# A Helical Minibinder Against the Syntaxin 6/10/61 N-Terminal Domain

The target is a tetrapod protein containing the syntaxin 6/10/61 N-terminal domain. The site is hard because two surfaces lie side by side: a greasy strip that wants to be buried, and a row of acidic side chains that want positive partners or water. A binder has to serve both at once. The starting design was an 84-residue helical minibinder that laid its first two helices across the site.

Structures and binding effects alike were computed here; nothing below is an experimental result.

Target sequence: MSLEDPFFVVKGEVQKAVNTAQGLYQRWGQLLQETQIVNKEELNWTTNELRNTLRSIEWDLEDLEETICIVETNPHKFTIAPSEVAARRSFVTEMRESVKEMQDHMSDPVAQSFVERNNRELVDDRNQCGLLSADVSAADSHILEEQQLHQKVRK

Starting design: SRVLDQALAVLRKKLARLRKIRDPRDFVDAYRKASQLLRLLYQLIAESGEDEERVREMFRELDATAEEGFEIADAAERRQRAAQ

Computed backbone of the complex, before any changes:
């Protein structure tokens, strides 16, 4: 039972965010393995969303760790059981390992080359459709802005 | 006390990061996370028996930083649009 303890509020949010990142990570992997037609816009969106989610999780984990460090370095100031402090540390460690695994895979040069090629093809496809003037350019800018907004929309 | 000194160091590091954020949407997200961190730090300070007055000072510093950050981010966004 949570007594509205801020630690467990943030822990719950971190766990939810890691679960979301894991789902994005699975979809990202599927998109990289497709041999026929890749949804170029979905790969781009999924890659960016995954990066943003992982960065957000890293911030939360840093914050949690800072608070755990305060308890660990002042053991006589707090009534938190030593087993609970160890559990909090284990949670942070486990979440960091999960994040690192996803980040390492995303940093793989082969995966990065594929993502870069996909982005170039998105740009080329847009330019080919926009063989006519700046009107098409303005539409493309609008689409990119919408994708950026989707990446920043709060849940 | 030692707990309060550690908490203030953590807060000041977080606020320094907030002051560097230029994108307004990133700033709002970072501010929300800073507010959660303050709740965590407040709980620890209260459990340790520290002075409540200093805790209120930490909250005032966060609020002042948020207002400065919103003004800075808004100004940077206007300059960026004008340069295009």
């Amino acid at each position: 039972m949570s007594l509205e303890d801020p630690f467990f509020v943030v822990k719950g949010e971190v766990q939810k965010a890691v679960n979301t990142a894991q789902g994005l990570y699975q979809r990202w992997g599927q998109l990289l393995q497709e041999t026929q037609i890749v949804n170029k816009e979905e790969l781009n969106w999924t890659t960016n969303e995954l990066r943003n989610t992982l960065r957000s999780i890293e911030w939360d984990l840093e914050d949690l760790e800072e608070t755990i460090c305060i308890v660990e370095t002042n053991p006589h100031k707090f009534t938190i059981a030593p087993s609970e402090v160890a559990a909090r540390r284990s949670f942070v460690t486990e979440m960091r390992e999960s994040v690192k695994e996803m980040q390492d895979h995303m940093s793989d040069p082969v995966a990065q080359s594929f993502v870069e090629r996909n982005n170039r093809e998105l740009v080329d496809d847009r330019n080919q459709c926009g063989l006519l003037s700046a009107d098409v350019s303005a539409a493309d800018s609008h689409i990119l802005e919408e994708q950026q907004l989707h990446q920043k929309v709060r849940k | 006390s030692r707990v309060l000194d550690q908490a203030l160091a953590v807060l000041r590091k977080k606020l320094a990061r907030l002051r560097k954020i230029r994108d307004p949407r990133d700033f709002v997200d970072a501010y929300r996370k800073a507010s959660q961190l303050l709740r965590l730090l407040y709980q620890l300070i209260a459990e340790s028996g520290e002075d409540e007055e200093r805790v209120r000072e930490m909250f005032r510093e966060l609020d002042a930083t948020a207002e400065e950050g919103f003004e800075i981010a808004d100004a940077a966004e206007r300059r960026q649009r004008a340069a295009q």

On the target, the greasy strip comprised Pro6, Phe7, Val10, Ile70, Val71 and Phe78, with Trp59 further along. The acids were Glu13, Asp60, Glu62, Asp63 and Glu66. In the starting model, binder Leu40 and Leu44 covered much of the strip, while Lys13, Lys14, Arg17 and Lys33 formed salt bridges with the acids. This design was the first reference.

## Leu40Glu

Leu40, on binder helix 2, sat against target Pro6, Phe7 and Thr67. The mutation replaced a greasy side chain with an acidic one. It was expected to hurt binding badly, and the reference stayed. The model gave no reliable placement for Glu40, so its contacts are unknown. A likely reason is the cost of burying a negative charge in a nonpolar patch.

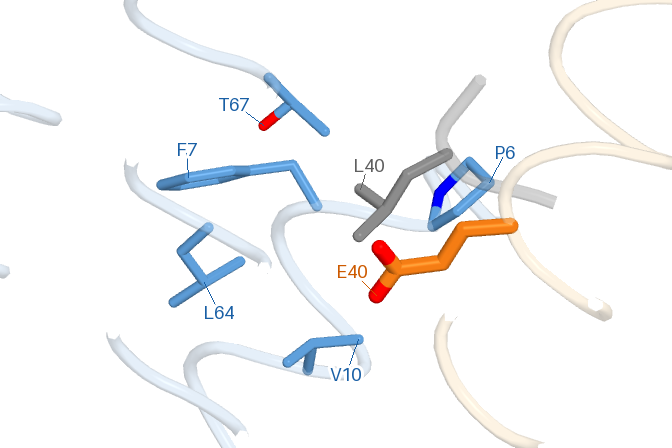
Leu40Glu, with the old side chain in gray, the new one in orange and target residues including Pro6, Phe7 and Thr67 in blue; the variant is laid onto the earlier pose. Dashes in these pictures mark polar contacts in a single prediction; the discussion ignores those that don't recur across predictions.

## Val3Leu

Val3, near the start of helix 1, touched target Asn74, Lys77 and Phe78. Leucine is also greasy, but longer. Computed binding went down, and the reference was kept. Leu3 reached Ile70, Asn74 and Phe78 but no longer met Lys77. Elsewhere, binder Glu50 gained a salt bridge with Lys77, while Glu47 lost its contact with Phe78. The extra length may have fitted this edge less well.

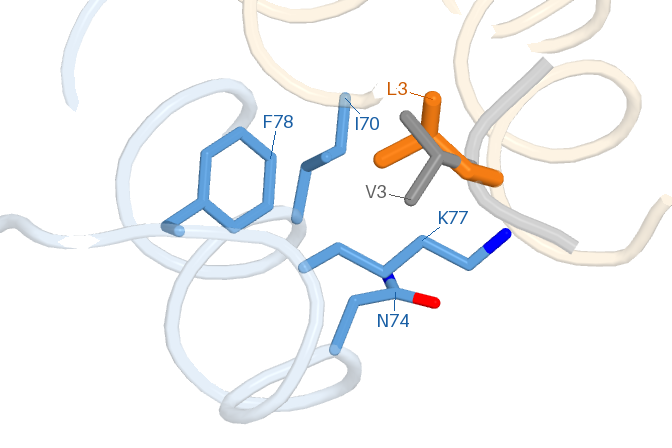
Val3Leu beside target Ile70, Asn74, Lys77 and Phe78.

## Val10Phe

Val10, midway along helix 1, rested on target Glu66. Phenylalanine put a large aromatic ring there. The result was a large predicted loss, so valine remained in the reference. Phe10 touched Asp63 and Glu66, and the binder shifted. Arg25 gained a salt bridge with Glu49 and Ile21 reached Trp59, but Gln36 lost Val10 and Glu13 of the target, and Arg39 lost Pro6. The ring was probably too bulky for this spot.

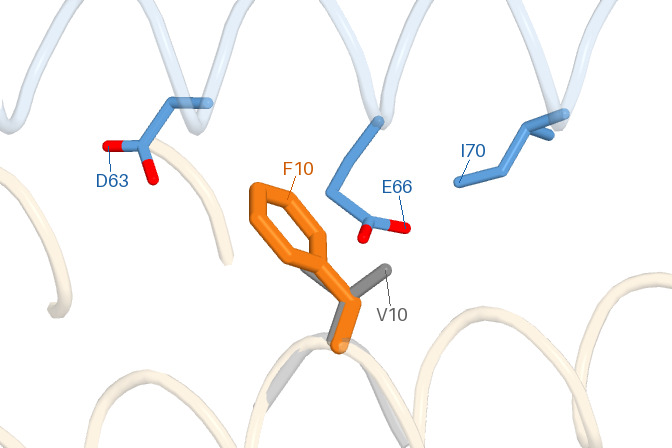
Val10Phe near target Asp63, Glu66 and Ile70, with the old binder laid onto the new pose.

## Arg2Met, Gln6Asn, Arg25Met and Leu41Val

This candidate carried four mutations. Arg2 lay against target Asn74; Gln6 touched Ile70 and hydrogen-bonded to Thr73 and Asn74. Arg25 had no steady contact, and Leu41 only brushed Thr67 and Ile70. Together they were expected to hurt binding severely, and none was carried forward. No new side chain could be placed with confidence. Asparagine is shorter than glutamine, so lost reach at position 6 may have contributed, but the set cannot assign blame.

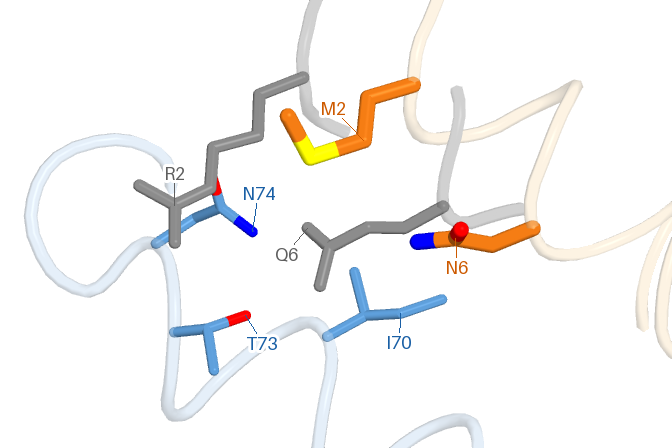
Arg2Met and Gln6Asn near target Ile70, Thr73 and Asn74, with the variant laid onto the earlier pose.

## Ala30Gly

Ala30, on helix 2, made only slight contact with target Trp59. Glycine removed its methyl group. Computed binding was essentially unchanged, and the reference kept alanine. Gly30 had no steady contact, but in the shifted pose Arg25 formed a salt bridge with Glu49, while Asp29 and Lys33 formed hydrogen bonds to Ser56, the latter to its backbone. These gains may have offset the flexibility glycine brings to a helix.

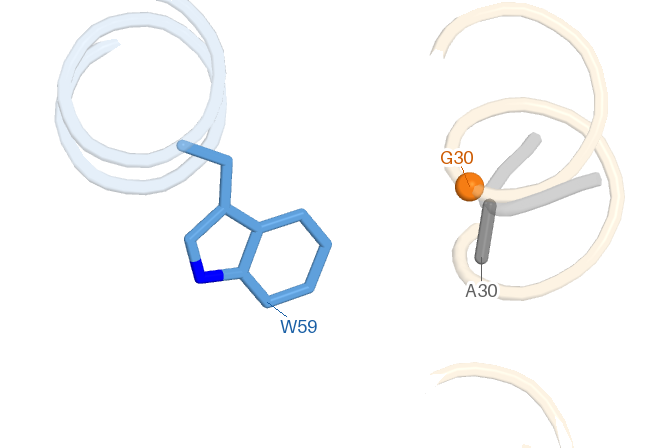
Ala30Gly beside target Trp59.

## Arg39Lys

Arg39, on helix 2, lay against target Pro6. Lysine preserved the positive charge. The predicted effect was negligible, and arginine stayed in the reference. Lys39 still touched Pro6. Lys14 gained a contact with Asp63, while Val3 lost Lys77 and Gln43 lost Pro6. Keeping both the charge and the main contact plausibly explains the small effect.

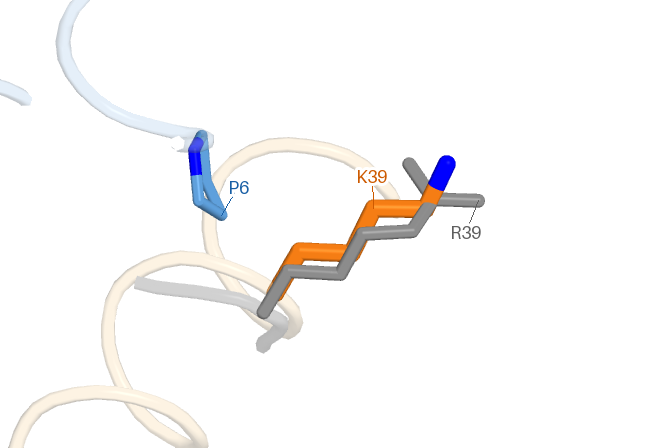
Arg39Lys beside target Pro6.

## Gln6Trp, Ala7Gln, Lys13Glu and Leu37Phe

Gln6 touched target Ile70 and hydrogen-bonded to Thr73 and Asn74, Ala7 grazed Ile70, Lys13 formed a salt bridge with Glu66, and Leu37 rested on Asp63. All four changed at once. The candidate showed a large predicted loss and was set aside. The model offered no dependable positions for the new side chains. Lys13Glu would place like charges near each other, one plausible source of harm, though the other mutations were not tested separately.

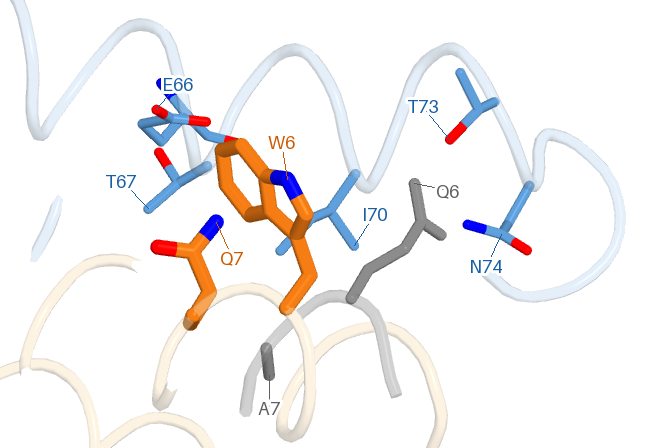
Gln6Trp and Ala7Gln near target residues including Ile70, Thr73 and Asn74, with the variant laid onto the earlier pose.

## Arg17Tyr, Asp29Lys, Arg32His and Lys33Thr

Arg17 formed a salt bridge with target Glu62. Lys33 formed one with Asp60 and hydrogen-bonded to Ser56. Asp29 and Arg32 made only slight contact, with Ser56 and Glu13 respectively. Computed binding went down sharply, and the reference was unchanged. The pose moved: Tyr17 met Trp59, Lys29 formed a salt bridge with Glu49, His32 hydrogen-bonded to Glu13, and Thr33 touched Asp60. Lys14 now paired with Asp60, but losing two positive partners for the acidic row may have outweighed these gains.

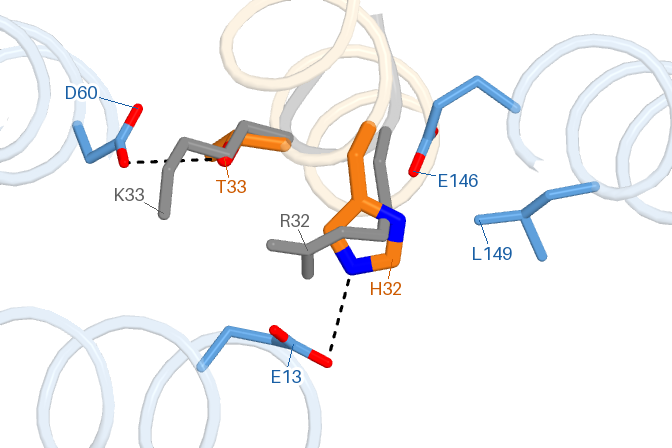
Lys33Thr and Arg32His near target Asp60 and Glu13, with the old binder laid onto the new pose.

## Val10Ala, Leu18Pro, Asp26Ile and Asp29Glu

Val10 rested on target Glu66, and Asp29 lightly met Ser56. Leu18 and Asp26 had no steady contact. This combination was expected to help, and all four mutations entered the new reference. Ala10 kept Glu66, and Pro18 touched nothing. Ile26 reached Arg55 and Trp59; Glu29 formed a salt bridge with Arg55, hydrogen-bonded to Ser56 and touched Trp59. Arg17 also met Trp59, although Lys13 lost its salt bridge with Glu66. The new greasy and charged contacts around Trp59 and Arg55 probably helped, but no single mutation can take the credit.

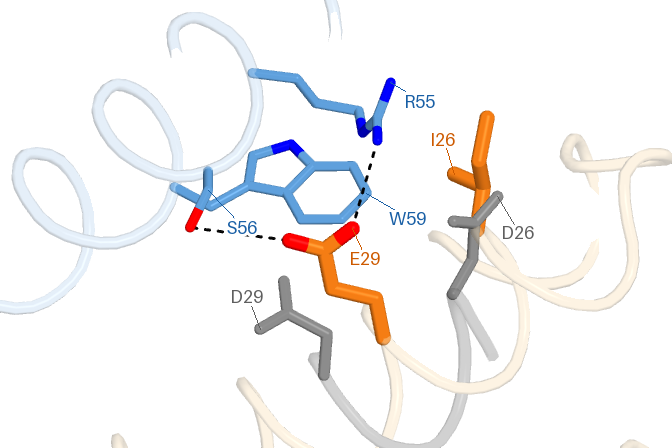
Asp29Glu and Asp26Ile near target Arg55, Ser56 and Trp59, with the old binder laid onto the new pose.

## Val3Ile, Ala10Ile, Leu37Lys and Met58Leu

In the updated reference, Val3 touched target Ile70, Asn74, Lys77 and Phe78, Ala10 lay on Glu66, and Leu37 on Asp63. Met58, on helix 3, made no steady contact. The set brought a large predicted loss and was not adopted. After a shift in pose, none of the four new residues held a steady contact, and Arg2 and Ile26 lost theirs too. Added bulk at positions 3 and 10 may have disturbed the fit, but the mutations were not separated.

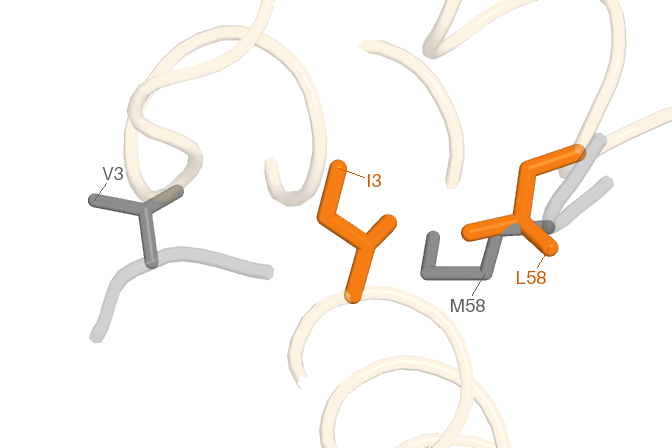
Val3Ile and Met58Leu, with the old binder laid onto the new pose and no target residue close enough to be drawn.

## Glu29Met, Leu44Phe, Glu71Met and Asp74Asn

Glu29 held target Arg55 by a salt bridge, hydrogen-bonded to Ser56 and touched Trp59. Leu44 covered Thr67, Ile70, Val71 and Phe78. On helix 3, Glu71 lay near Arg154, and Asp74 near His150 and Arg154, both lightly. Computed binding fell steeply, leaving the reference as it was. Met29 still touched Arg55, Ser56 and Trp59, but without the salt bridge or hydrogen bond. Phe44 gained Ile80 and lost Ile70. Removing negative charges near target arginines may have contributed, alongside the altered greasy contact.

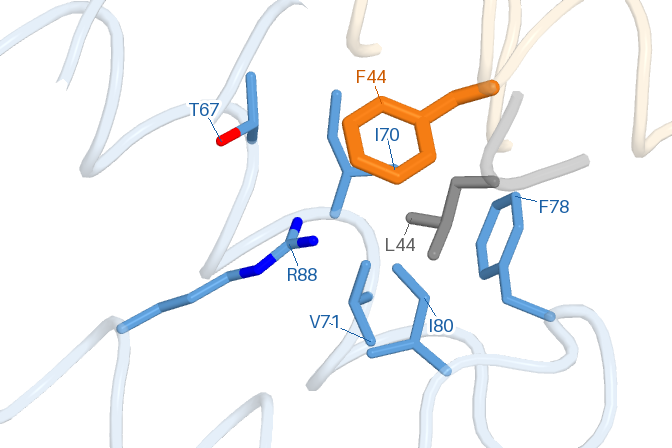
Leu44Phe near target residues including Thr67, Ile70, Val71, Phe78 and Ile80.

## Ala9Val

Ala9, on helix 1, had no steady target contact. Valine added a little greasy bulk. The candidate was predicted to bind about as well as the reference, which kept alanine. Val9 made no steady contact either, consistent with a position that has little direct role.

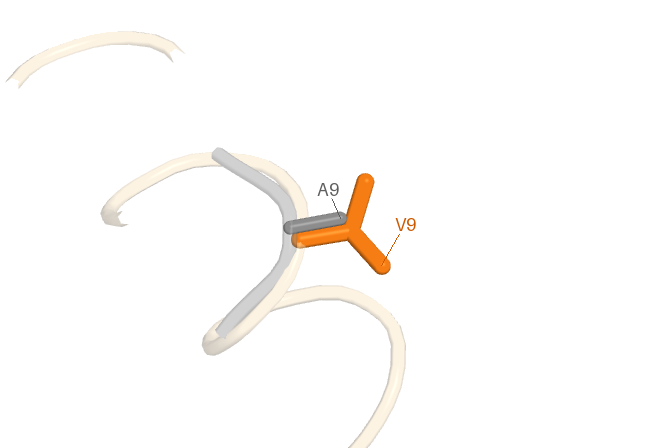
Ala9Val, with the old binder laid onto the new pose and no target residue close enough to be drawn.

## Phe27Arg

Phe27, on helix 2, had no steady target contact. Arginine exchanged an aromatic ring for a positive charge. This single mutation gave a predicted gain, and Arg27 joined the reference. Arg27 itself touched nothing on the target, but binder Lys13 regained its salt bridge with Glu66. That may account for part of the gain; the contacts do not show how position 27 caused it.

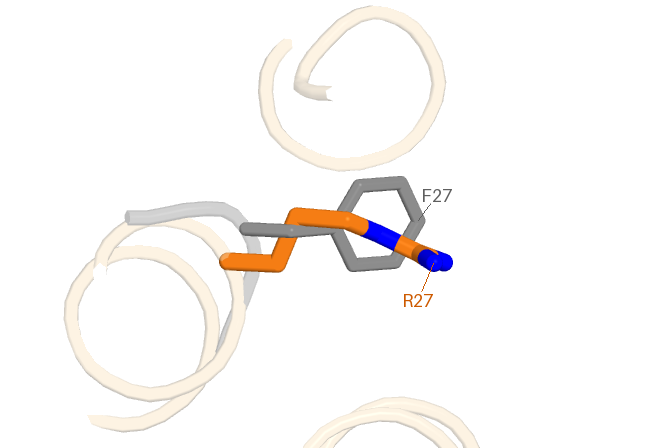
Phe27Arg, with no target residue close enough to be drawn.

## Lys13Arg, Glu29Val, Leu40Gln and Leu44Trp

Lys13 paired with target Glu66, and Glu29 with Arg55, while also meeting Ser56 and Trp59. Leu40 touched Pro6, Phe7, Val10, Asp63 and Leu64; Leu44 covered Thr67, Ile70, Val71 and Phe78. The combination was expected to hurt binding greatly, and the reference held. Arg13 kept its salt bridge, but Val29 retained only Trp59, and Gln40 touched only Val9. Trp44 met Pro6, Ile70, Val71 and Phe78. Replacing greasy Leu40 with a polar side chain is one likely contributor among several.

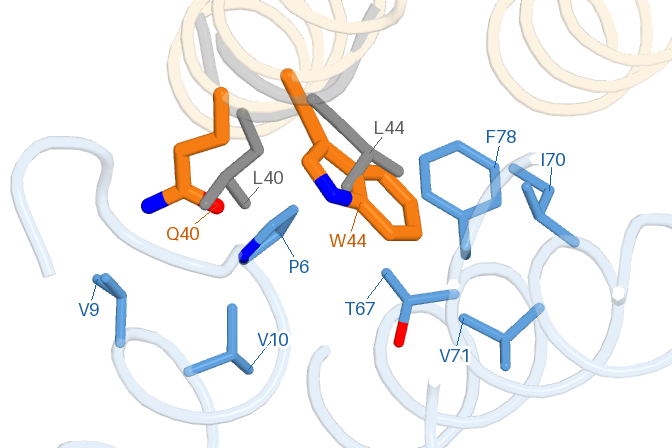
Leu44Trp and Leu40Gln near target residues including Pro6, Val10, Ile70 and Phe78, with the old binder laid onto the new pose.

## Gln6Arg, Arg17Leu, Leu44Met and Glu47Ala

Gln6 touched target Ile70 and hydrogen-bonded to Thr73 and Asn74. Arg17 paired with Glu62 and met Trp59. Leu44 covered Thr67, Ile70, Val71 and Phe78, while Glu47 sat near Asp5, a like charge. The outcome was a large predicted loss, and no mutation was retained. Arg6 made only slight contact with Glu66 and Thr73, Leu17 and Ala47 had none, and Met44 kept just Thr67 and Phe78. Lys13 also lost Glu66. The loss of positive partners for the acids may have outweighed any relief at Asp5.

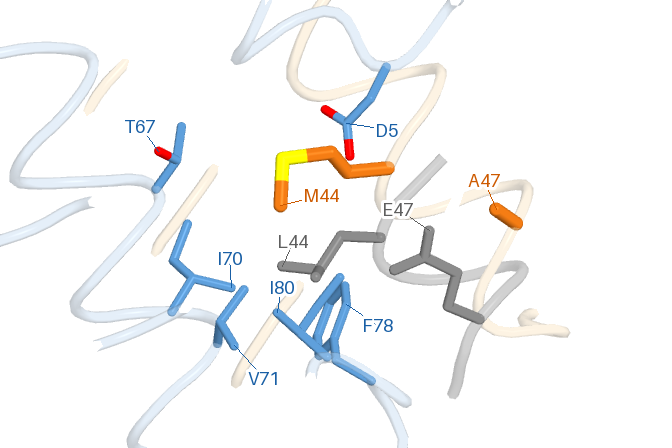
Leu44Met and Glu47Ala near target residues including Asp5, Thr67, Ile70 and Phe78.

## Arg39Tyr

Arg39 now made only slight contact with target Pro6. Tyrosine swapped its charge for an aromatic ring. Computed binding was level with the reference, which kept Arg39. Tyr39 rested more firmly on Pro6, but Arg2 lost Asn74, Lys13 lost Glu66 and Leu40 lost Phe7. The better local contact was plausibly cancelled by those losses.

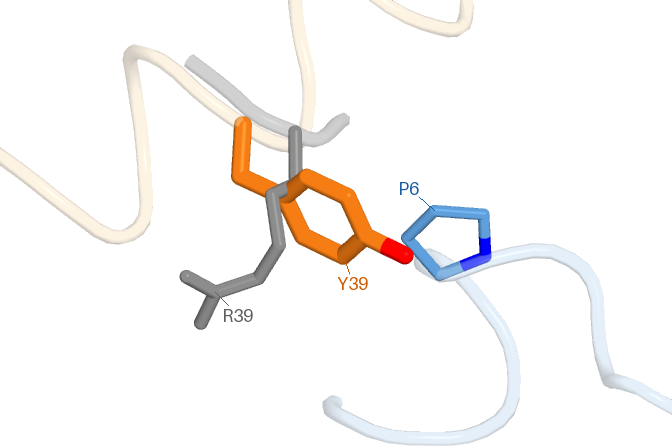
Arg39Tyr beside target Pro6.

## Final design

The best design was the reference carrying Val10Ala, Leu18Pro, Asp26Ile, Phe27Arg and Asp29Glu. Its predicted improvement over the starting design was large, and its modelled interface was confident.

Final design: SRVLDQALAALRKKLARPRKIRDPRIRVEAYRKASQLLRLLYQLIAESGEDEERVREMFRELDATAEEGFEIADAAERRQRAAQ

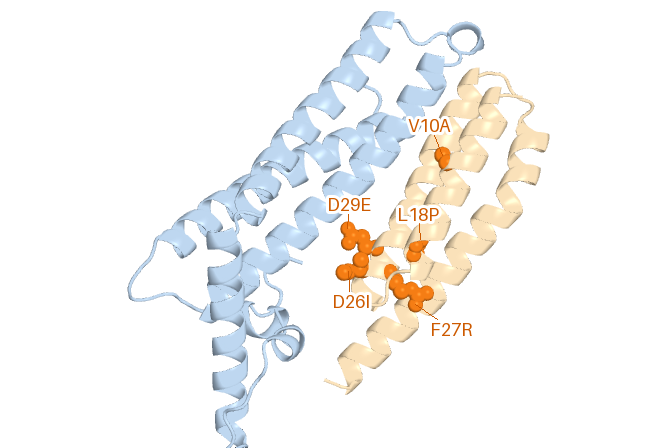
The whole final complex, with the target in pale blue, the binder in pale orange and the side chains that differ from the start as orange spheres.

## What this target wants from a binder

The predictions favor a greasy core at binder positions 40 and 44. Leucine at 40 suited target Pro6 and Phe7; glutamate alone was strongly unfavorable, and glutamine appeared in a losing set. Leucine at 44 covered Thr67, Ile70, Val71 and Phe78. Phenylalanine, tryptophan and methionine there all came in losing combinations, so leucine is the safer choice, not a proven optimum.

Around that core, they favor positive side chains at 13, 14, 17 and 33, facing Glu66, Asp63, Glu62 and Asp60. Near Arg55 the preference reverses: glutamate at 29, with isoleucine at 26 beside Trp59, belonged to a winning set. Gln6 is worth keeping for its contacts with Ile70, Thr73 and Asn74, though its replacements were never tested alone.

Helix 1 appears to have limited room. Valine at 3 was favored over leucine, and phenylalanine at 10 was costly, while alanine at 10 was part of a winning set. Positions 9, 30 and 39 tolerated the single changes tried. Arginine at 27 was favored without touching the target, a reminder that contacts alone do not explain every predicted gain. The main things to avoid are charge in the greasy core, excess bulk at position 10, and the loss of positive partners along the acidic row.